Our target is the phosphocarrier protein HPr from Actinomycetes: MFSKTVKVGSSVGLHARPAAKVAQAAADFAEPVTIRSEKGEPVDASSVMMLMTLAAGQGDTLIVESENEAAVRAVSYVLGKDLDI

Our starting binder is an antibody Fv: VH: QVQLVESGGGVVQPGGSLRLSCAASGFTFSGSDMHWVRQVPGKGLEWVAIIVYKGGKQYYADSVQGRFTISRDNSKKTLFLRMNSLRAEDTAVYYCAKFTLTPKGRSYWGQGTLVTVSS VL: DIQMTQSPSTLSASVGDRVTITCRASQGNIKSVAWYQQKPGKAPKLLIYKVSNLASGVPSRFSGSGSGTEFTLTITSLQPEDFATYYCQQYYTGFTFGQGTKVEIK

In silico complex, binder last:
């Protein structure tokens, strides 16, 4: 199990469009990729709706987890970018 | 042990209102997203609404948007569904549910409460 | 909302058979699909999430596949306890269930 802590880069947080980009990155991997807040339950990162339920704003700390380290890196990179530009 | 118990179902006329309750135990309710799902007897499942634990966000199926309100009371560990402007097609067994779609996730459902909309 | 259409609506099979159930989305590029099993008088049970991932405690005879708009649940060697109704669910941009597929004993 690999994990990485990431601050949300999107200036509008995890609304539908930024969430869709994160979901696509997660969907490139067959293995599950989860995202959670520090105190929250994890959600399936391949789901736009589940990502939106995190209610995460710019700069919020999220934790990305998967048994596939490449998936953790890919999703964390996308999550940390400002995806609204 | 996770337990979800719905109540408040009954018979109501079209255009009427009803409030369902779901008592939760066996998990950290205040940190969990909660759902309502309904099932017409002998037919399939229909998702109704979600309330997010953080930020007070709610989402609804198109079929109930504007008529139903999902809410929660974390101190009482209780989920609610206020149903207004009820129609015959709202007749169903209503379940409260917690489902976590992750490697260690499970789906938890109550026993359901029957709502019948009939003149 | 994305609509999910299952086929067949009812399927008759014998113990030991291979069973395939199809679910089609009204819009393409769905990344997250779950499958549930429901027996009469009981709550639905999660079988598959993220298209192809087996939920904890689910027998390996269950498998999921698909992409885009078409997704399948396969049971390889049907067992007596597998006679039930099965639902797909998209949870990509909503939480829409299919109408269900009842698997009956032949």
């Amino acid at each position: 199990m690999f994990s990485k802590t990431v601050k949300v880069g999107s200036s509008v947080g995890l609304h539908a469009r930024p969430a869709a980009k994160v979901a696509q990155a997660a969907a490139d991997f067959a293995e599950p990729v989860t995202i959670r807040s520090e105190k929250g339950e994890p959600v399936d990162a391949s789901s736009v709706m589940m990502l939106m339920t995190l209610a995460a704003g710019q700069g919020d700390t999220l934790i990305v987890e998967s048994e596939n380290e490449a998936a953790v890196r890919a999703v964390s990179y996308v999550l940390g970018k400002d995806l609204d530009i | 042990q996770v337990q979800l118990v719905e109540s408040g179902g009954g018979v109501v006329q079209p255009g009427g209102s009803l409030r369902l309750s779901c008592a939760a135990s066996g998990f950290t309710f205040s940190g969990s997203d909660m759902h309502w799902v309904r099932q017409v007897p002998g037919k399939g499942l229909e998702w109704v609404a979600i309330i997010v634990y953080k930020g007070g966000k709610q989402y609804y199926a198109d079929s109930v948007q504007g008529r139903f309100t999902i809410s929660r009371d974390n101190s009482k560990k209780t989920l609610f569904l206020r149903m207004n402007s009820l129609r015959a097609e709202d007749t169903a067994v209503y379940y409260c549910a917690k489902f976590t779609l992750t490697p260690k996730g499970r789906s938890y459902w109550g026993q359901g409460t029957l709502v019948t909309v009939s003149s | 909302d994305i609509q999910m259409t299952q086929s067949p609506s009812t399927l008759s099979a014998s113990v030991g058979d291979r069973v395939t159930i199809t679910c089609r989305a009204s819009q393409g590029n769905i990344k997250s699909v779950a499958w549930y099993q429901q027996k009469p008088g009981k709550a639905p049970k999660l079988l598959i999430y993220k298209v192809s991932n087996l939920a904890s405690g689910v027998p390996s005879r269950f498998s999921g596949s698909g992409s885009g708009t078409e997704f399948t649940l396969t049971i390889t060697s049907l067992q007596p306890e597998d006679f039930a109704t099965y639902y797909c669910q998209q949870y990509y941009t909503g939480f829409t269930f299919g109408q269900g597929t009842k698997v009956e004993i032949k």

HC and LC mark the binder's heavy and light chains, and residues without either label belong to HPr. Numbering is sequential along each chain and follows no antibody scheme. The structures and effects we discuss all come from a structural model, so treat them as likely but unverified predictions.

The site has roughly three parts. A helix carrying A23, A26 and A27 runs out into a loop from F29 to V33. Past the strand residue T34 comes a second loop, with the acidic E41 and D44 and then S46 and S47. Finally, there is a largely hydrophobic helical stretch from V48 to L54. Each variant is made from, and compared with, the best design so far, which we call the parent.

## Variant 1: LC G94→R

The LC G94→R variant is predicted to bind HPr more avidly than the parent. This position in CDR-L3 only grazes M49, whether it holds glycine or arginine. Elsewhere, hydrogen bonds from HC S32 to E41 and from LC K31 to Q24 disappear, as does the packing of HC L101 on M50.

So the contacts don't explain the gain. Replacing glycine might steady the loop, or a positive charge might suit this acidic site, but both are guesses. We carry LC R94 forward in the new parent.

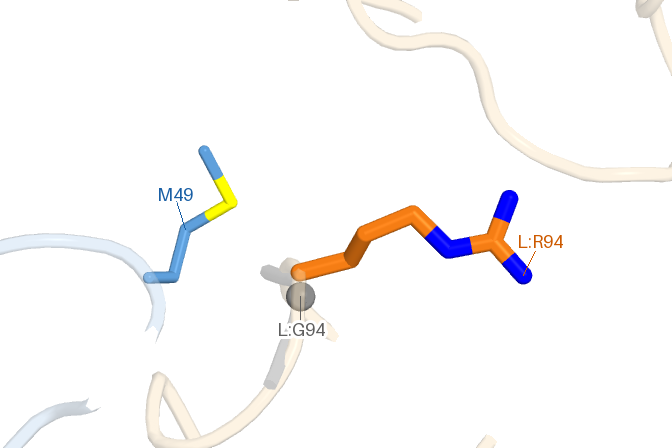
LC G94→R beside M49, with the old side chain in gray, the new one in orange and the target in blue. Here and below, any dashes link polar atoms that lie close in one sampled model; the text counts only contacts that most of the models share.

## Variant 2: LC N53→E

The predicted effect of LC N53→E on binding, judged against the parent, is a reduction. In CDR-L2, the asparagine packs on P32 and hydrogen-bonds to the backbone of A30. Glutamate keeps the packing but loses the bond, and LC K50 loses its packing on S46.

An amide can donate a hydrogen to a backbone carbonyl, while a carboxylate cannot. That probably accounts for the drop, and an extra negative charge near E31 may add to it. We keep the asparagine.

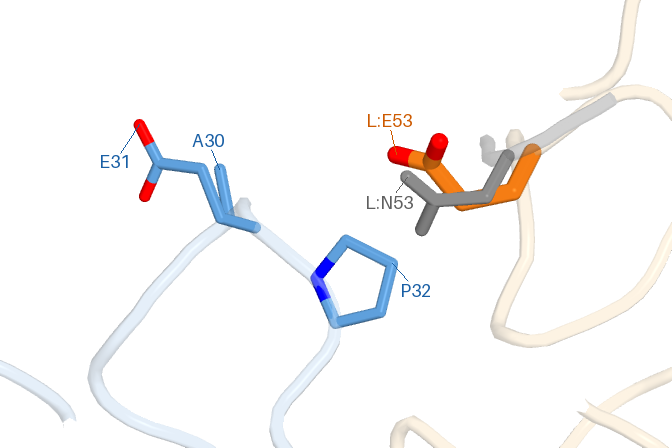
LC N53→E with target residues A30, E31 and P32.

## Variant 3: HC T100→G / LC Y91→D

The short version for HC T100→G / LC Y91→D: much worse predicted binding. In the parent, HC T100 in CDR-H3 just brushes E41. LC Y91 in CDR-L3 does far more, packing on D44 and S47, hydrogen-bonding to D44, and bonding to S47 through its own backbone.

The variant has no reliable pose, so we cannot read new contacts. Swapping a ring for an acid beside D44 looks costly, but glycine could also loosen CDR-H3, and this pair cannot separate the two. Both edits are dropped.

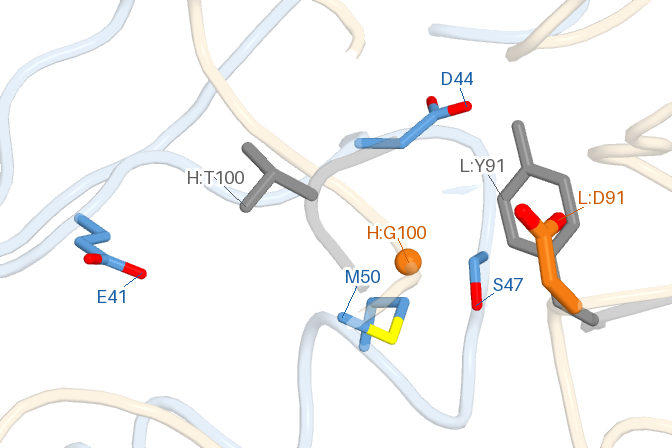
HC T100→G / LC Y91→D laid onto the parent's pose, with E41, D44, S47 and M50.

## Variant 4: HC L101→K / LC R94→K

HC L101→K / LC R94→K is predicted to leave the Fv about as good a binder as the parent. The CDR-H3 leucine hardly reaches D44. Lysine there packs on E41 and V43, hydrogen-bonds to T53, and pairs its backbone with that of D44. LC K94, like the arginine, only skims M49.

LC Y91 gains packing on M50, and LC T93 on V48. However, HC T102 comes off T34 and V43, and HC D33 loses a hydrogen bond to T53. The gains and losses may simply cancel, and the parent stays.

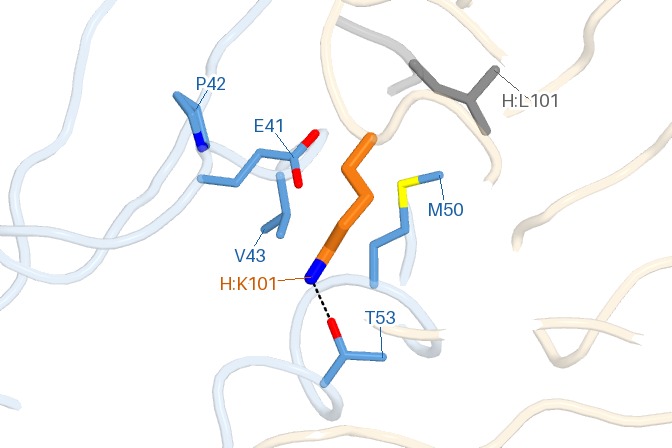
HC L101→K with E41, P42, V43, M50 and T53.

## Variant 5: LC Y91→N

If you make LC Y91→N, predicted binding falls sharply. The tyrosine's hold on D44 and S47 gives way to a complex the model cannot place with confidence.

This time the position is changed alone. Asparagine is neutral and can still form hydrogen bonds, so charge repulsion cannot be the whole story here. What both asparagine and aspartate lack is the reach and broad packing face of the ring, and we can infer that those matter. The tyrosine stays.

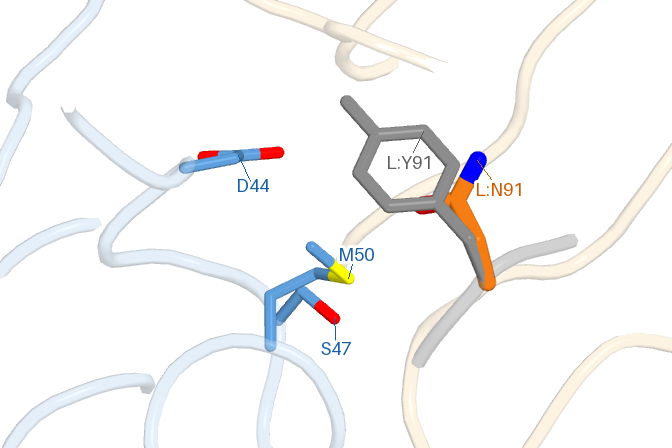
LC Y91→N with D44, S47 and M50.

## Variant 6: HC T100→A / HC P103→S

Set against the parent, HC T100→A / HC P103→S comes out far worse in predicted binding. The threonine had a marginal contact with E41, and the proline packed on P32. Neither replacement keeps a steady contact, and the pose shifts. With it go the salt bridge from HC K98 to E41, the packing of HC T102 on P42, and the bond from HC D33 to T53.

Proline restricts the backbone, and threonine's branched side chain also biases its shape. CDR-H3 may need that support to present its other residues, though we cannot say which edit does the damage. Neither is kept.

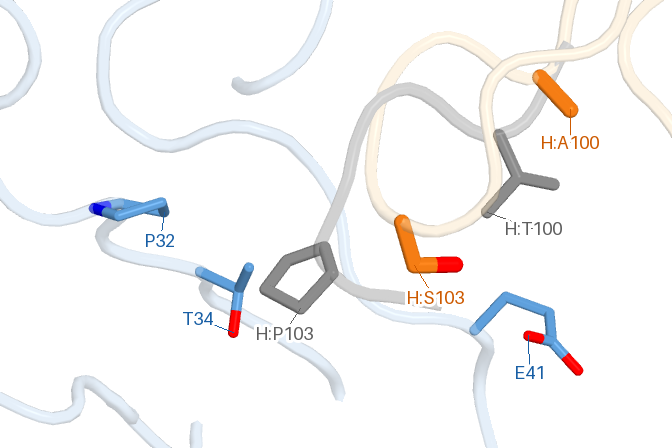
HC T100→A / HC P103→S with P32, T34 and E41.

## Variant 7: LC S32→F

The LC S32→F variant is expected to bind far less avidly than the parent. This CDR-L1 serine packs on S47 and hydrogen-bonds to the backbone of S46. With phenylalanine, no trustworthy pose emerges.

A side chain as short as serine touching the target's backbone implies a close approach. Most likely there is no room for a ring, so we leave this edit behind.

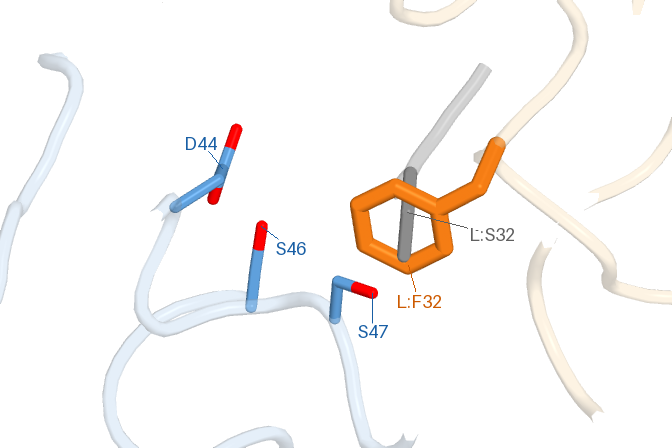
LC S32→F with D44, S46 and S47.

## Variant 8: HC Y53→L / LC R94→G

Judged against the parent, the expected effect of HC Y53→L / LC R94→G is weaker binding. The CDR-H2 tyrosine lightly touches S37 and G40, whereas leucine has no stable contact. LC G94 still grazes M49, and HC Y59 loses its packing on M52.

Notice that restoring glycine brings back the contacts with E41, M50 and Q24 that vanished in variant 1, yet the design fares worse. That fits the earlier preference for arginine, although the leucine may contribute too. The parent is unchanged.

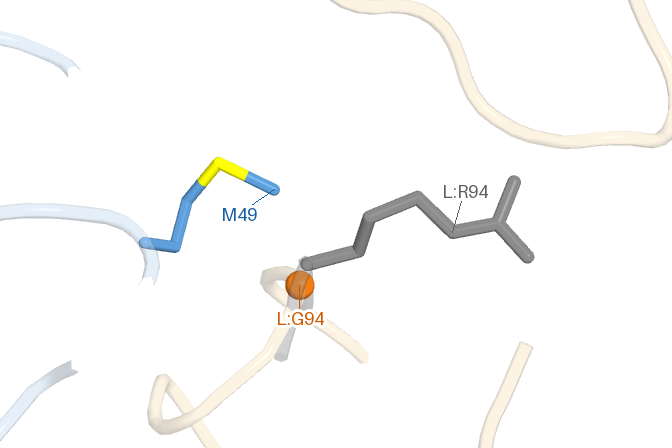
LC R94→G beside M49.

## Variant 9: LC K50→R / LC T93→Y

In brief, LC K50→R / LC T93→Y makes no real difference to predicted binding. The CDR-L2 lysine packs on S46 and hydrogen-bonds to the backbone of A26, F29 and E31, where the helix ends. Arginine bonds to the backbone of A26, F29 and A30, and packs on P32 and D44. LC Y93 stays peripheral, brushing V48 and M49 as threonine did, plus M52.

LC K31 gains a bond to the F29 backbone, while HC P103 and LC Y49 come off P32 and HC D33 lets go of T53. Helix ends expose carbonyl oxygens, and either positive side chain can plausibly satisfy them. With no net gain, we keep the parent.

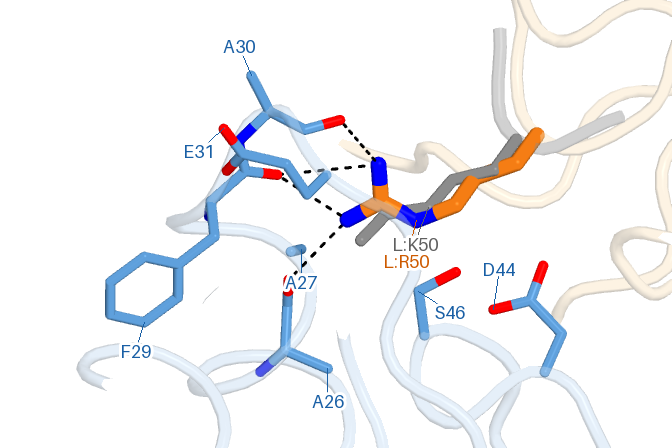
LC K50→R with A26, A27, F29, A30, E31, D44 and S46.

## Variant 10: LC Y49→G / LC Y92→L

LC Y49→G / LC Y92→L leaves the Fv a much weaker binder in the prediction. LC Y49 is a framework residue that packs on P32, and glycine gives up that contact. In CDR-L3, LC L92 does what the tyrosine did, packing on V48 and making backbone-to-backbone bonds with V48 and M49.

LC S32 gains a bond to S46. LC K50 now packs on P32 but loses its bonds to A26 and E31, and HC D33 loses its bond to T53. Perhaps the LC Y49 ring helps position the neighboring lysine, but the edit is not isolated. We discard both.

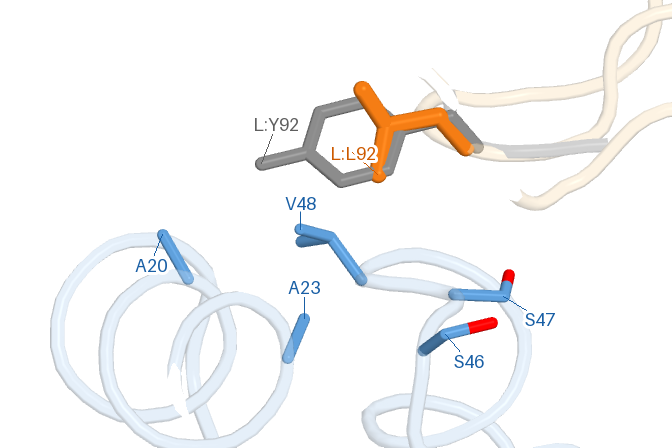
LC Y92→L with A20, A23, S46, S47 and V48.

## Variant 11: LC K50→M

Make LC K50→M, and modelled binding goes down steeply. The lysine's bonds to A26, F29 and E31 and its packing on S46 are gone, and methionine finds no lasting contact. The pose moves, taking HC T102 off T34, HC P103 off P32 and HC D33 off T53.

Methionine is similar in length to lysine but has neither its charge nor its hydrogen-bond donors. Since arginine was tolerated, the positive, donating tip is probably what anchors this spot. Lysine stays.

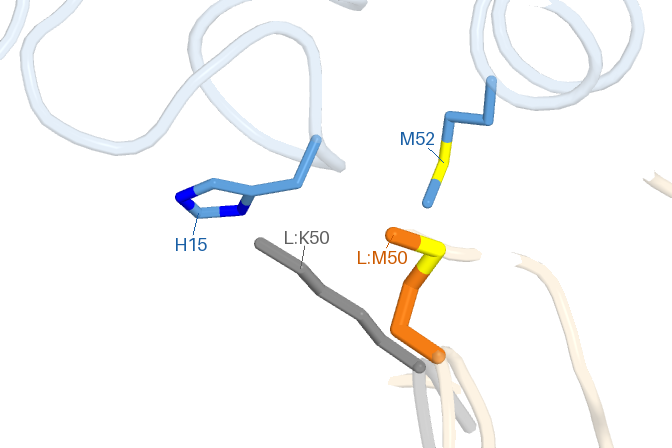
LC K50→M with H15 and M52, showing the old binder laid onto the new pose.

## Variant 12: LC Y91→D / LC Y92→Q

Compared with the parent, LC Y91→D / LC Y92→Q is predicted to be far worse. Together, these tyrosines span D44, S47, V48 and M49, and without them the model settles on no dependable pose.

As in variants 3 and 5, losing the LC Y91 ring could be enough to explain the result. We therefore learn little about the glutamine, and keep neither edit.

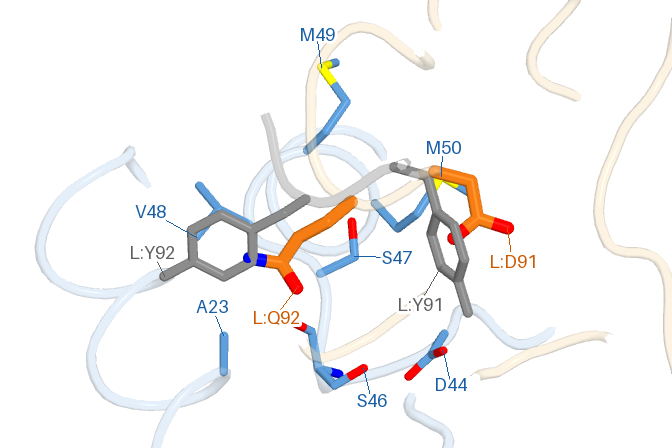
LC Y91→D / LC Y92→Q laid onto the parent's pose, with A23, D44 and S46 through M50.

## Variant 13: LC I30→F / LC S32→A

The LC I30→F / LC S32→A variant is predicted to bind more avidly than the parent. Both positions are in CDR-L1. Neither LC I30 nor LC F30 touches HPr consistently. LC A32 keeps the packing on S47 but gives up the bond to the S46 backbone, and HC D33 loses its bond to T53.

The contacts offer no reason for the gain. Phenylalanine might support the loop, or alanine might fit the tight spot better, and we cannot credit either alone. Alongside variant 7, this suggests that small size matters more than the hydroxyl at LC position 32. Both edits go into the new parent.

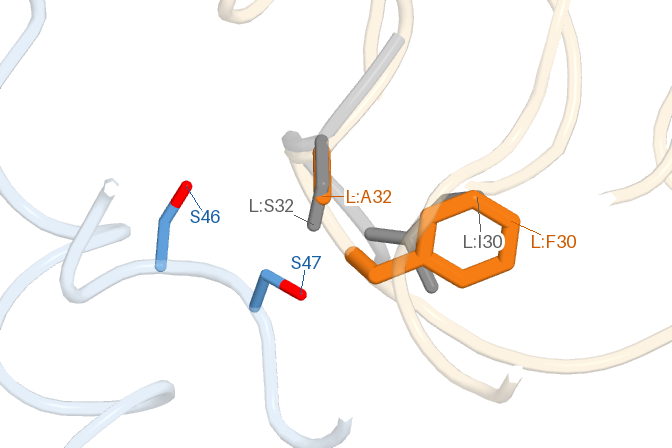
LC I30→F / LC S32→A with S46 and S47.

## Variant 14: HC T102→P / LC Y92→L

The computed effect of HC T102→P / LC Y92→L, relative to this new parent, is a reduction in binding. The CDR-H3 threonine packs on T34 and V43, while proline packs on P32 and T34. LC L92 again preserves the backbone bonds and the packing on V48.

HC S32 bonds to E41, HC D33 bonds to T53 and HC L101 packs on M50, but HC P103 leaves P32 and LC F95 leaves M50. Consecutive prolines may distort the loop. Still, LC Y92→L has now appeared in two variants predicted to be weaker, so we cannot assume it is harmless. Both edits are dropped.

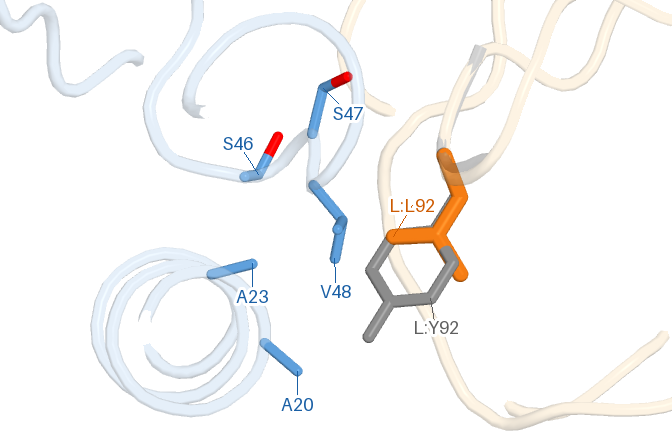
LC Y92→L with A20, A23, S46, S47 and V48.

## Variant 15: HC D33→P / HC T100→S

The short version for HC D33→P / HC T100→S: no real change expected in binding. In CDR-H1, aspartate and proline both make only glancing contact with T53. HC T100 brushes E41 and P42, and serine has no persistent contact. LC R94 gains packing on M49, while HC K54 loses it on A55.

Neither edited side chain was doing much at the interface, which may explain the tolerance. The parent stands.

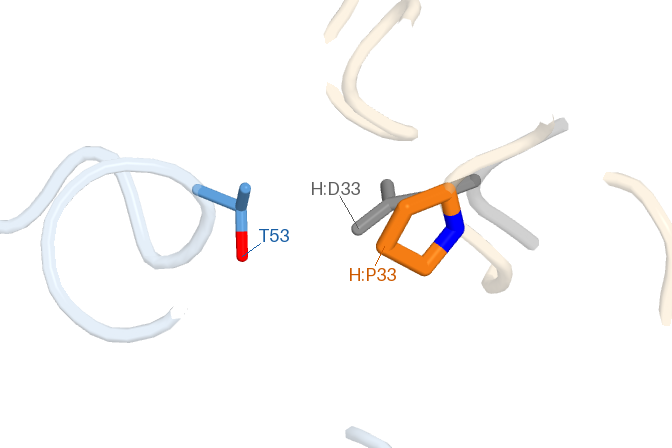
HC D33→P beside T53.

## What HPr wants from a binder

The best design is variant 13, which carries LC I30→F / LC S32→A / LC G94→R: VH: QVQLVESGGGVVQPGGSLRLSCAASGFTFSGSDMHWVRQVPGKGLEWVAIIVYKGGKQYYADSVQGRFTISRDNSKKTLFLRMNSLRAEDTAVYYCAKFTLTPKGRSYWGQGTLVTVSS VL: DIQMTQSPSTLSASVGDRVTITCRASQGNFKAVAWYQQKPGKAPKLLIYKVSNLASGVPSRFSGSGSGTEFTLTITSLQPEDFATYYCQQYYTRFTFGQGTKVEIK

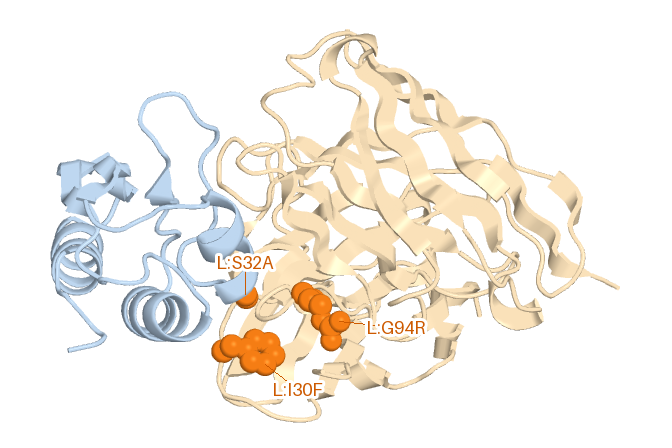
The whole final complex, with HPr in pale blue, the binder in pale orange and the side chains that differ from the start as orange spheres.

This design has a confidently modelled interface and is predicted to bind better than the start, although its contacts do not explain why.

The clearest preferences are on the light chain. The predictions favor tyrosine at LC 91 against D44 and S47, a small residue at LC 32, a positive hydrogen-bond donor at LC 50 for the backbone at the helix end, and asparagine at LC 53 for the A30 backbone. They also favor keeping LC R94 and, as part of its pair with LC A32, LC F30.

Other positions have less direct support. LC Y49 and HC P103 cover P32, HC T102 packs on T34 and V43, and HC K98 pairs with E41. Along the hydrophobic helix, LC Y92 bonds backbone to backbone with V48 and M49, while LC F95 and HC Y59 lay their rings on the methionines.

The predictions argue against a short polar residue at LC 91, bulk at LC 32, a nonpolar tip at LC 50 and an acid at LC 53. They also suggest caution in moving prolines into or out of CDR-H3, and in taking extra contacts as a sign of a better design.